Designing a nanobody against the GIY-YIG domain of UvrC

The target is the GIY-YIG domain of UvrABC system protein C from Leptospira borgpetersenii serovar Hardjo-bovis, a nuclease of DNA excision repair. The binder is a 112-residue nanobody.

Target sequence: ISPGCYLWKSRKGEVLYIGKAKNLDKRVRNYLKENHPDIKTRALQKEIFDLDWIATGTEKEALILEATLIKKHNPRFNV

Starting nanobody: EVQLVESGGGLVQAGGSLRLSCVASGITISTRSMAWYRQPPGNERDWVATILNKLRLYADSVKGRFTVSRDNAKNTLYLQMNSLEPEDTATYYCWDGNSDIWGQGTLVTVSS

Modelled complex:
């Protein structure tokens, strides 16, 4: 399982949120879980439709890529 | 109004198979993050499977035995359950993750 970045997308293709993960499968499960107390996660859940991901060779590369993608897309759900 | 109606539950012997259906109205199922959960008697609701676009995820306890799918023409979500075990006994619910709406549930009982 390689590290990488994931991009949550709306039905219309808008990039809603960008993150990084060591284990993409585990991270995606957490976002798709029913009714969490975290209001931001619940709001994101209401809009997600699709997921893209970009694998990297290392976790450090994933961190750098995450920052680059956030600057590029300025997603509504990233702080 | 979003409504989800599960069906297909029943009594089945261990090793058997069952297909659950969840018919949706008020939403178009193909555009949704949908999931199956189950609640064993006297226990909390547990996640079973999720479908989102082409992505399909399963709990470790059901991986390789259960398959989530949908039929867009019928606006219906399915859970194909194979190699059933008594531990799979539960009320099964479908869930629309985008609206946070649940169905009423369908009971699956797996006898030894």
């Amino acid at each position: 399982i390689s590290p990488g970045c994931y991009l949550w997308k709306s039905r219309k293709g808008e990039v809603l949120y960008i993150g990084k993960a060591k284990n993409l499968d585990k991270r995606v499960r957490n976002y798709l879980k029913e009714n969490h107390p975290d209001i931001k996660t619940r709001a994101l859940q209401k809009e997600i439709f699709d997921l893209d991901w970009i694998a990297t060779g290392t976790e450090k590369e994933a961190l750098i890529l995450e920052a680059t993608l956030i600057k590029k897309h300025n997603p509504r759900f990233n702080v | 109004e979003v409504q989800l109606v599960e069906s297909g539950g029943g009594l089945v012997q261990a090793g058997g198979s069952l297909r659950l259906s969840c018919v949706a109205s008020g939403i178009t199922i193909s555009t949704r993050s949908m999931a199956w959960y189950r609640q064993p008697p006297g226990n909390e609701r547990d996640w079973v499977a999720t479908i989102l676009n082409k992505l399909r995820l399963y709990a470790d306890s059901v991986k390789g035995r259960f398959t989530v799918s949908r039929d867009n023409a019928k606006n219906t979500l399915y859970l194909q359950m194979n190699s059933l075990e008594p531990e799979d006994t539960a009320t099964y619910y479908c869930w629309d993750g985008n609206s946070d709406i649940w169905g009423q549930g369908t009971l699956v009982t797996v006898s030894s």

Numbering runs sequentially along each chain and follows no antibody scheme. The target site spans helical residues (D25, V28, R29, L32 and Q45 to E47), strand residues (W8 and F49 to D52) and loop residues (R11, K33, E34 and I48).

All structures and outcomes here come from computation, and no affinity has been measured. The starting nanobody has no reliably modelled position on the target. Each trial mutates the best design so far and is compared with it.

Trial 1 makes T31→D in CDR1. Taken alone, this variant is predicted to bind more tightly than the start. The model now places the nanobody with confidence, with binder D31 against target R11. A carboxylate suits that positively charged loop residue, which plausibly helps settle the complex. The mutation is carried forward.

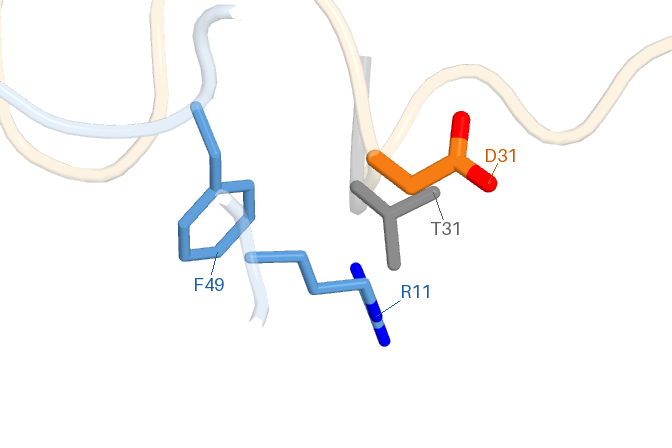
T31→D near target R11 and F49, with the old side chain gray, the new one orange and target residues blue. In every panel, a dashed line is a polar contact in that particular model; the discussion ignores those that don't recur across predictions.

Trial 2 grafts on N53→H in CDR2 with W95→E and D100→Y in CDR3, which loosens the predicted grip. Binder N53 had lain against target F49 and hydrogen-bonded to target D50, while binder W95 rested on target K33 and E34. Binder D100 had no steady partner. The variant cannot be docked reliably. Putting an acid near target E34 may hurt, but no mutation is isolated, and the set is dropped.

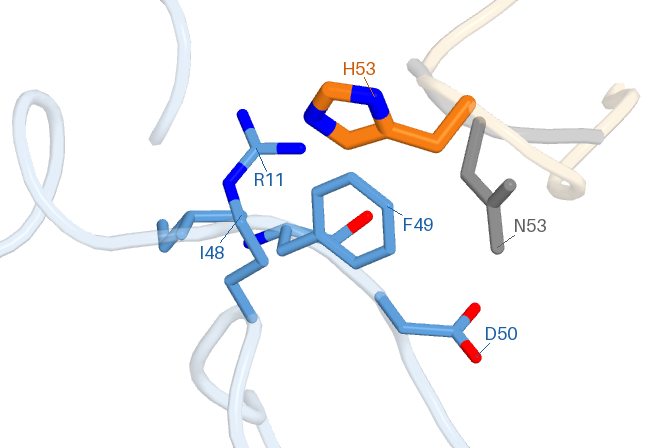
N53→H with target R11, I48, F49 and D50.

Trial 3 makes K54→N in CDR2, and the calculations indicate that it disfavors complex formation. The lysine had no lasting target contact, yet with asparagine the binder's placement becomes uncertain. The contacts do not explain this, and the lysine stays.

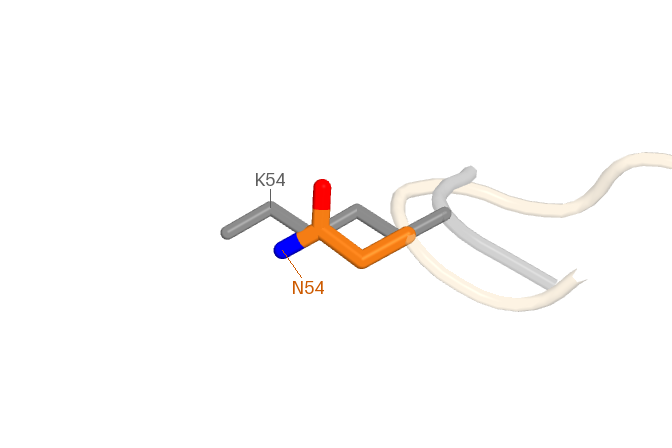
K54→N, with no target residue close enough to draw.

Trial 4 makes L52→V in CDR2, which produces much looser predicted binding than the best design so far. Binder L52 had nestled against target W8, L32 and F49, and with valine no dependable complex emerges. Valine is shorter and branches next to the backbone, so it probably fits this hydrophobic patch poorly. Leucine is kept.

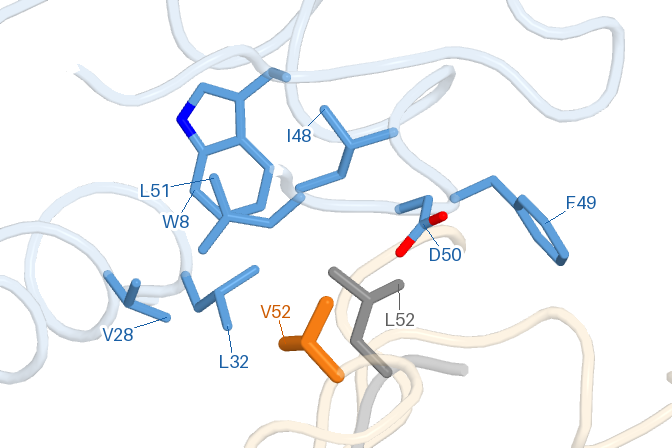
L52→V among target W8, V28, L32, I48, F49, D50 and L51.

Trial 5 combines T50→I, L52→Y and L57→Y in CDR2. For this variant, the interface is expected to bind far worse. Binder T50 had contacted target L32, binder L52 the hydrophobic patch, and binder L57 target V28 and R29. The model now finds no convincing arrangement. Enlarging all these side chains may crowd the surface, though the blame cannot be divided. None is kept.

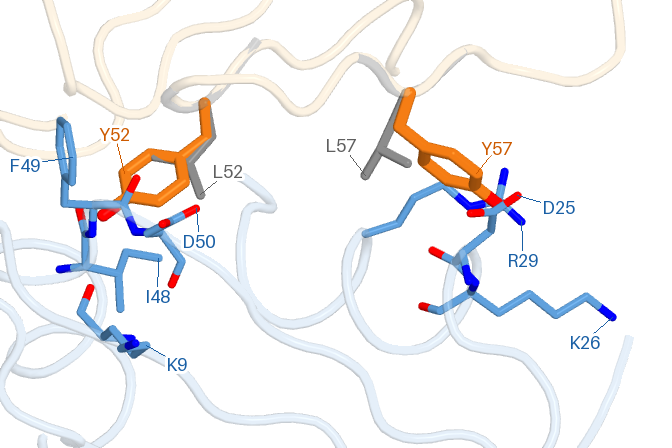
L52→Y and L57→Y laid onto the earlier design's pose, with target K9, D25, K26, R29, I48, F49 and D50.

Trial 6 brings together R32→K in CDR1, K54→N in CDR2 and G97→I in CDR3. What they produce is much tighter predicted binding. None of the old residues had a steady target contact. Now binder I97 lies against target L32 and Q45, and binder K32 grazes target F49. Binder N54 rests on target D50, hydrogen-bonds to it through its own backbone, and also bonds to the backbone of target L51.

Nearby, binder N53 pairs backbone to backbone with target F49, and binder S33 bonds to the backbone of target I48. Binder L52 and L57 ease away from target F49 and V28, respectively. Added hydrophobic contact and hydrogen bonding along the strand probably explain the gain. K54→N was unfavorable alone, so its value may depend on its companions. All three are carried forward.

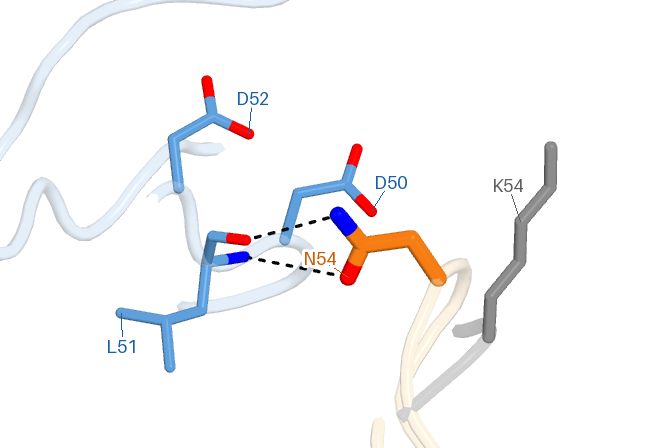
K54→N beside target D50, L51 and D52.

Trial 7 makes L52→F, N53→Y and N54→R in CDR2. Taken together, they are predicted to bind far less tightly than the best design so far. Binder L52 had contacted target W8, and the asparagines had hydrogen-bonded along target F49 to L51. The variant has no trustworthy placement, perhaps because bulkier residues hold the loop off the strand. It is discarded.

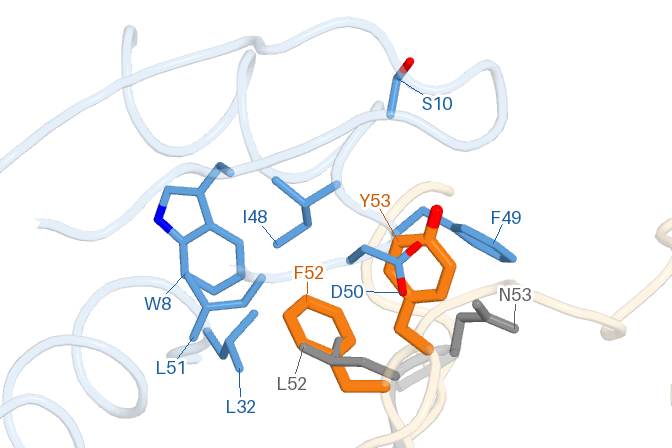
L52→F and N53→Y laid onto the earlier design's pose, with target W8, S10, L32, I48, F49, D50 and L51.

Trial 8 grafts on Y58→V in CDR2 and N98→P in CDR3, greatly loosening the modelled grip. Binder Y58 had only brushed target R29, and valine brushes both R29 and D25. Binder N98 had hydrogen-bonded to the backbone of target Q45 and I48 and leaned on target K46, whereas proline keeps only a light touch on K46. The lost bonds are the likelier cause, and the pair is dropped.

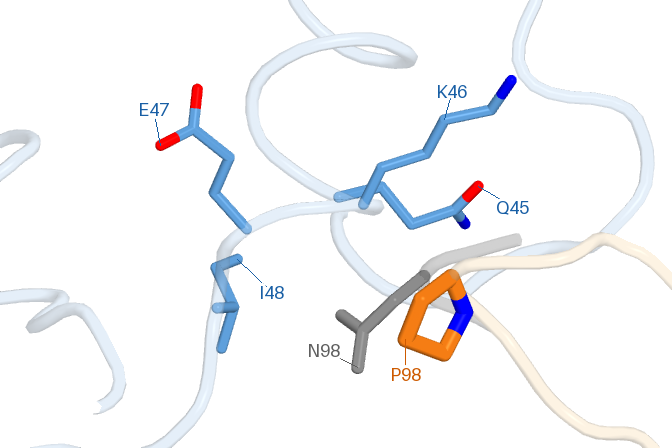
N98→P with target Q45, K46, E47 and I48.

Trial 9 makes N98→P alone, and the calculations indicate that it strongly disfavors the complex. Proline sits against target K46, and binder L57 regains target V28, but the bonds to target Q45 and I48 again disappear. Proline cannot donate a hydrogen bond and also constrains the loop. It is enough for a large loss without Y58→V, so N98 stays.

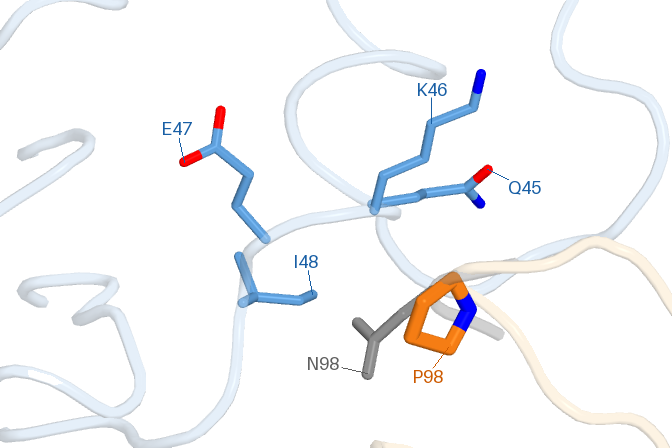
N98→P on its own, beside target Q45 to I48.

Trial 10 makes T50→S and L57→F in CDR2 with I97→R in CDR3, producing much looser predicted binding than the best design so far. Serine, like threonine, skims target L32. Binder F57 presses on target D25, V28, R29 and L32, where leucine made only light contacts. Binder R97 keeps isoleucine's partners and adds hydrogen bonds to the backbone of target Y31, L32 and Q45.

However, the binder shifts. Its D31 leaves target R11, and its S33 and N53 lose their bonds to the backbone of target I48 and F49. The new contacts apparently do not make up for these, and the set is rejected.

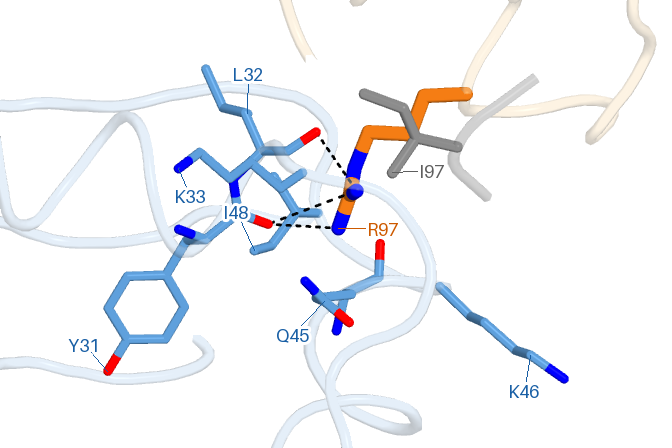
I97→R with target Y31, L32, K33, Q45, K46 and I48.

Trial 11 pairs S30→T in CDR1 with I97→L in CDR3. For this variant, the interface is predicted to bind better. Binder position 30 still just reaches target F49, and position 97 still lies against target L32 and Q45. Binder Y58 gains a hydrogen bond from its backbone to target R29. A subtly better fit is plausible, though neither mutation can be credited separately. Both are carried forward.

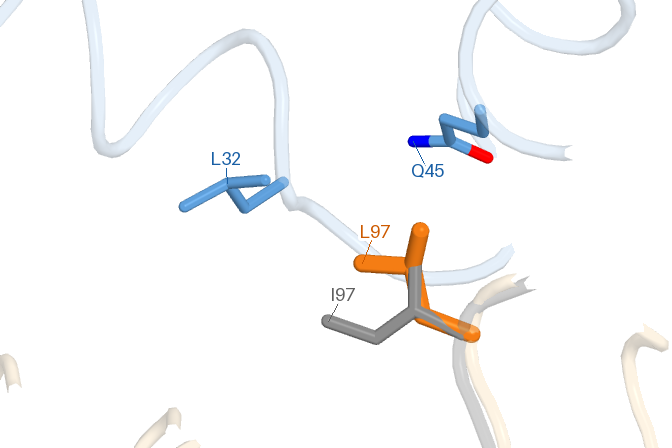
I97→L beside target L32 and Q45.

Trial 12 combines D31→E in CDR1, L57→Y in CDR2 and L97→T in CDR3. The result is far weaker predicted binding. Binder D31 had formed a salt bridge with target R11, binder L57 had skimmed target D25, V28 and L32, and binder L97 had covered target L32 and Q45. No reliable complex remains. Glutamate keeps the charge but changes the reach, tyrosine adds bulk, and threonine offers less hydrophobic surface. Any could be responsible, and none is kept.

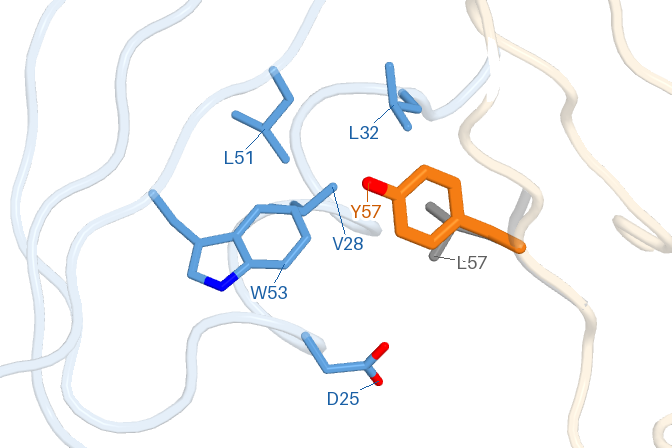
L57→Y laid onto the earlier design's pose, with target D25, V28, L32, L51 and W53.

Trial 13 makes T50→L in CDR2. Taken alone, it is expected to bind much less tightly than the best design so far. Leucine contacts target L32 more fully than threonine did, and binder K63 gains a salt bridge with target D25. But binder framework Y37 trades its hold on target E34 for a bond to the backbone of target L32, and binder Y58 loses its bond to target R29. The extra bulk seems to disturb neighboring contacts, so threonine stays.

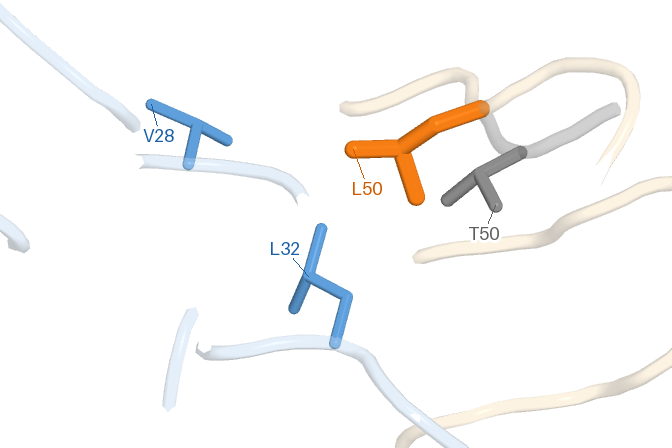
T50→L near target V28 and L32.

Trial 14 grafts on T30→V in CDR1 with L52→V and N53→V in CDR2, sharply loosening the predicted grip. Binder T30 had grazed target F49, binder L52 had met target W8, and binder N53 had bonded to target F49 and D50. The model can no longer seat the binder confidently. L52→V was already costly alone, and valine at 53 lacks a hydrogen-bonding side chain. The set is dropped.

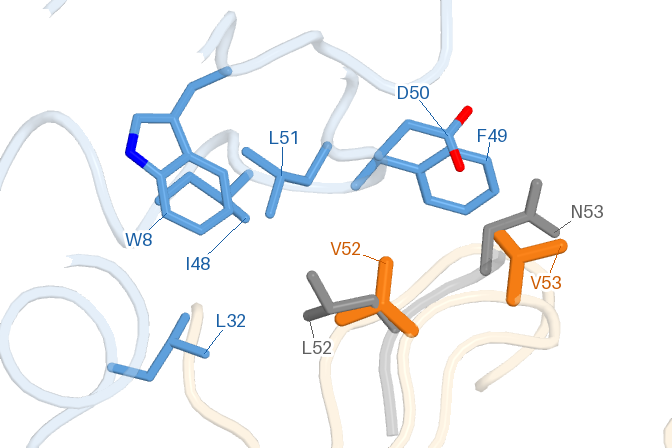
L52→V and N53→V laid onto the earlier design's pose, with target W8, L32, I48, F49, D50 and L51.

Trial 15 makes K32→R in CDR1, L52→K in CDR2 and L97→Q in CDR3, which the calculations indicate heavily disfavor the complex. Binder K32 had lightly touched target F49, while binder L52 met target W8 and binder L97 met target L32 and Q45. The variant's position is unresolved. Charged or polar groups probably suit those leucines' surroundings poorly, though the effects are not separated. None is kept.

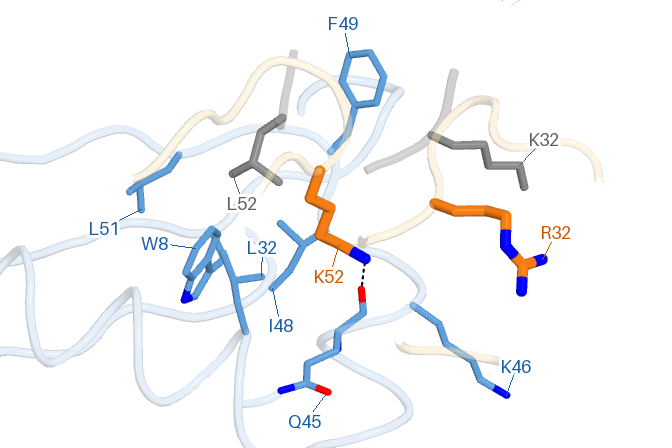
L52→K and K32→R with target W8, L32, Q45, K46, I48, F49 and L51.

Trial 16 makes S33→N in CDR1, producing much looser predicted binding than the best design so far. Asparagine keeps serine's hydrogen bond to the backbone of target I48, and some packing is gained elsewhere. However, binder N53 loses its backbone pairing with target F49, binder N54 no longer rests on target D50, and binder R45 loses its salt bridge with target E34. The larger side chain may nudge CDR2 off the strand. Serine stays.

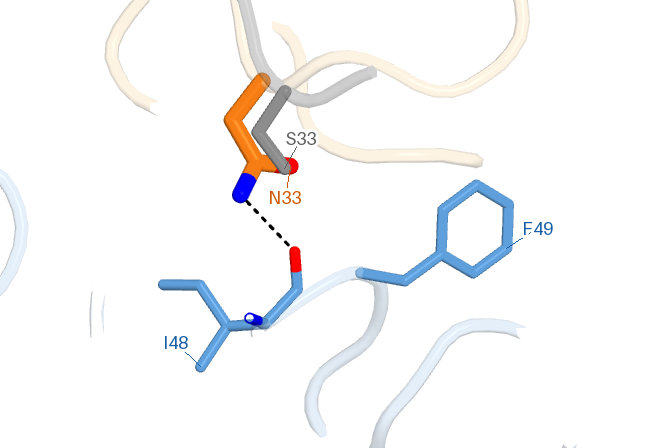
S33→N beside target I48 and F49.

The best design overall comes from trial 11 and differs from the start by S30→T, T31→D, R32→K, K54→N and G97→L. It has a confidently modelled interface and is predicted to bind far better than the start.

Final nanobody: EVQLVESGGGLVQAGGSLRLSCVASGITITDKSMAWYRQPPGNERDWVATILNNLRLYADSVKGRFTVSRDNAKNTLYLQMNSLEPEDTATYYCWDLNSDIWGQGTLVTVSS

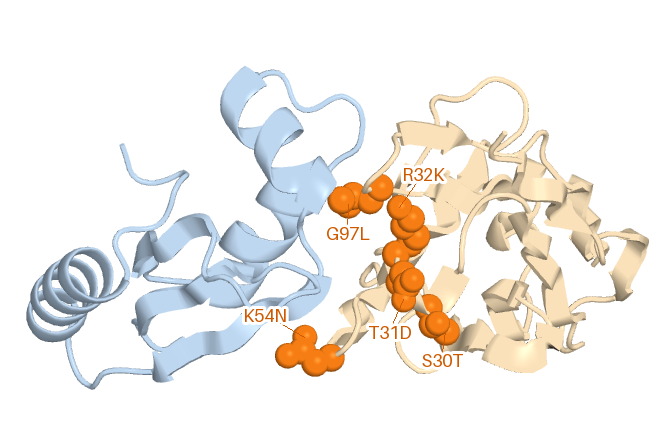
The final complex, with the target pale blue, the binder pale orange and side chains that differ from the start as orange spheres.

The predictions favor a binder that hydrogen-bonds to the target backbone around Q45 to L51. That means a small serine at binder position 33 and asparagines at 53, 54 and 98, although N54 is favored only alongside other mutations. They also favor aliphatic side chains at the hydrophobic spots: binder L52 against target W8, and leucine or isoleucine at binder 97 against target L32 and Q45.

Around this core, the modelled interface pairs opposite charges, with binder D31 meeting target R11, binder R45 meeting target E34, and binder D60 meeting target R29. Binder Y37, W95 and W102 lie against target E34, and binder W47 against target R29. The framework contacts were never mutated directly, and binder K63, close to the like-charged target R29, is also untested.

The clearest things to avoid, each predicted to be costly alone, are valine at binder position 52, proline at 98, leucine at 50 and asparagine at 33. Aromatics at 52, 53 or 57 and polar residues at 97 also fare poorly, though only combinations test them. Above all, the predictions favor preserving the hydrogen bonds to the target backbone over adding contact at any one position.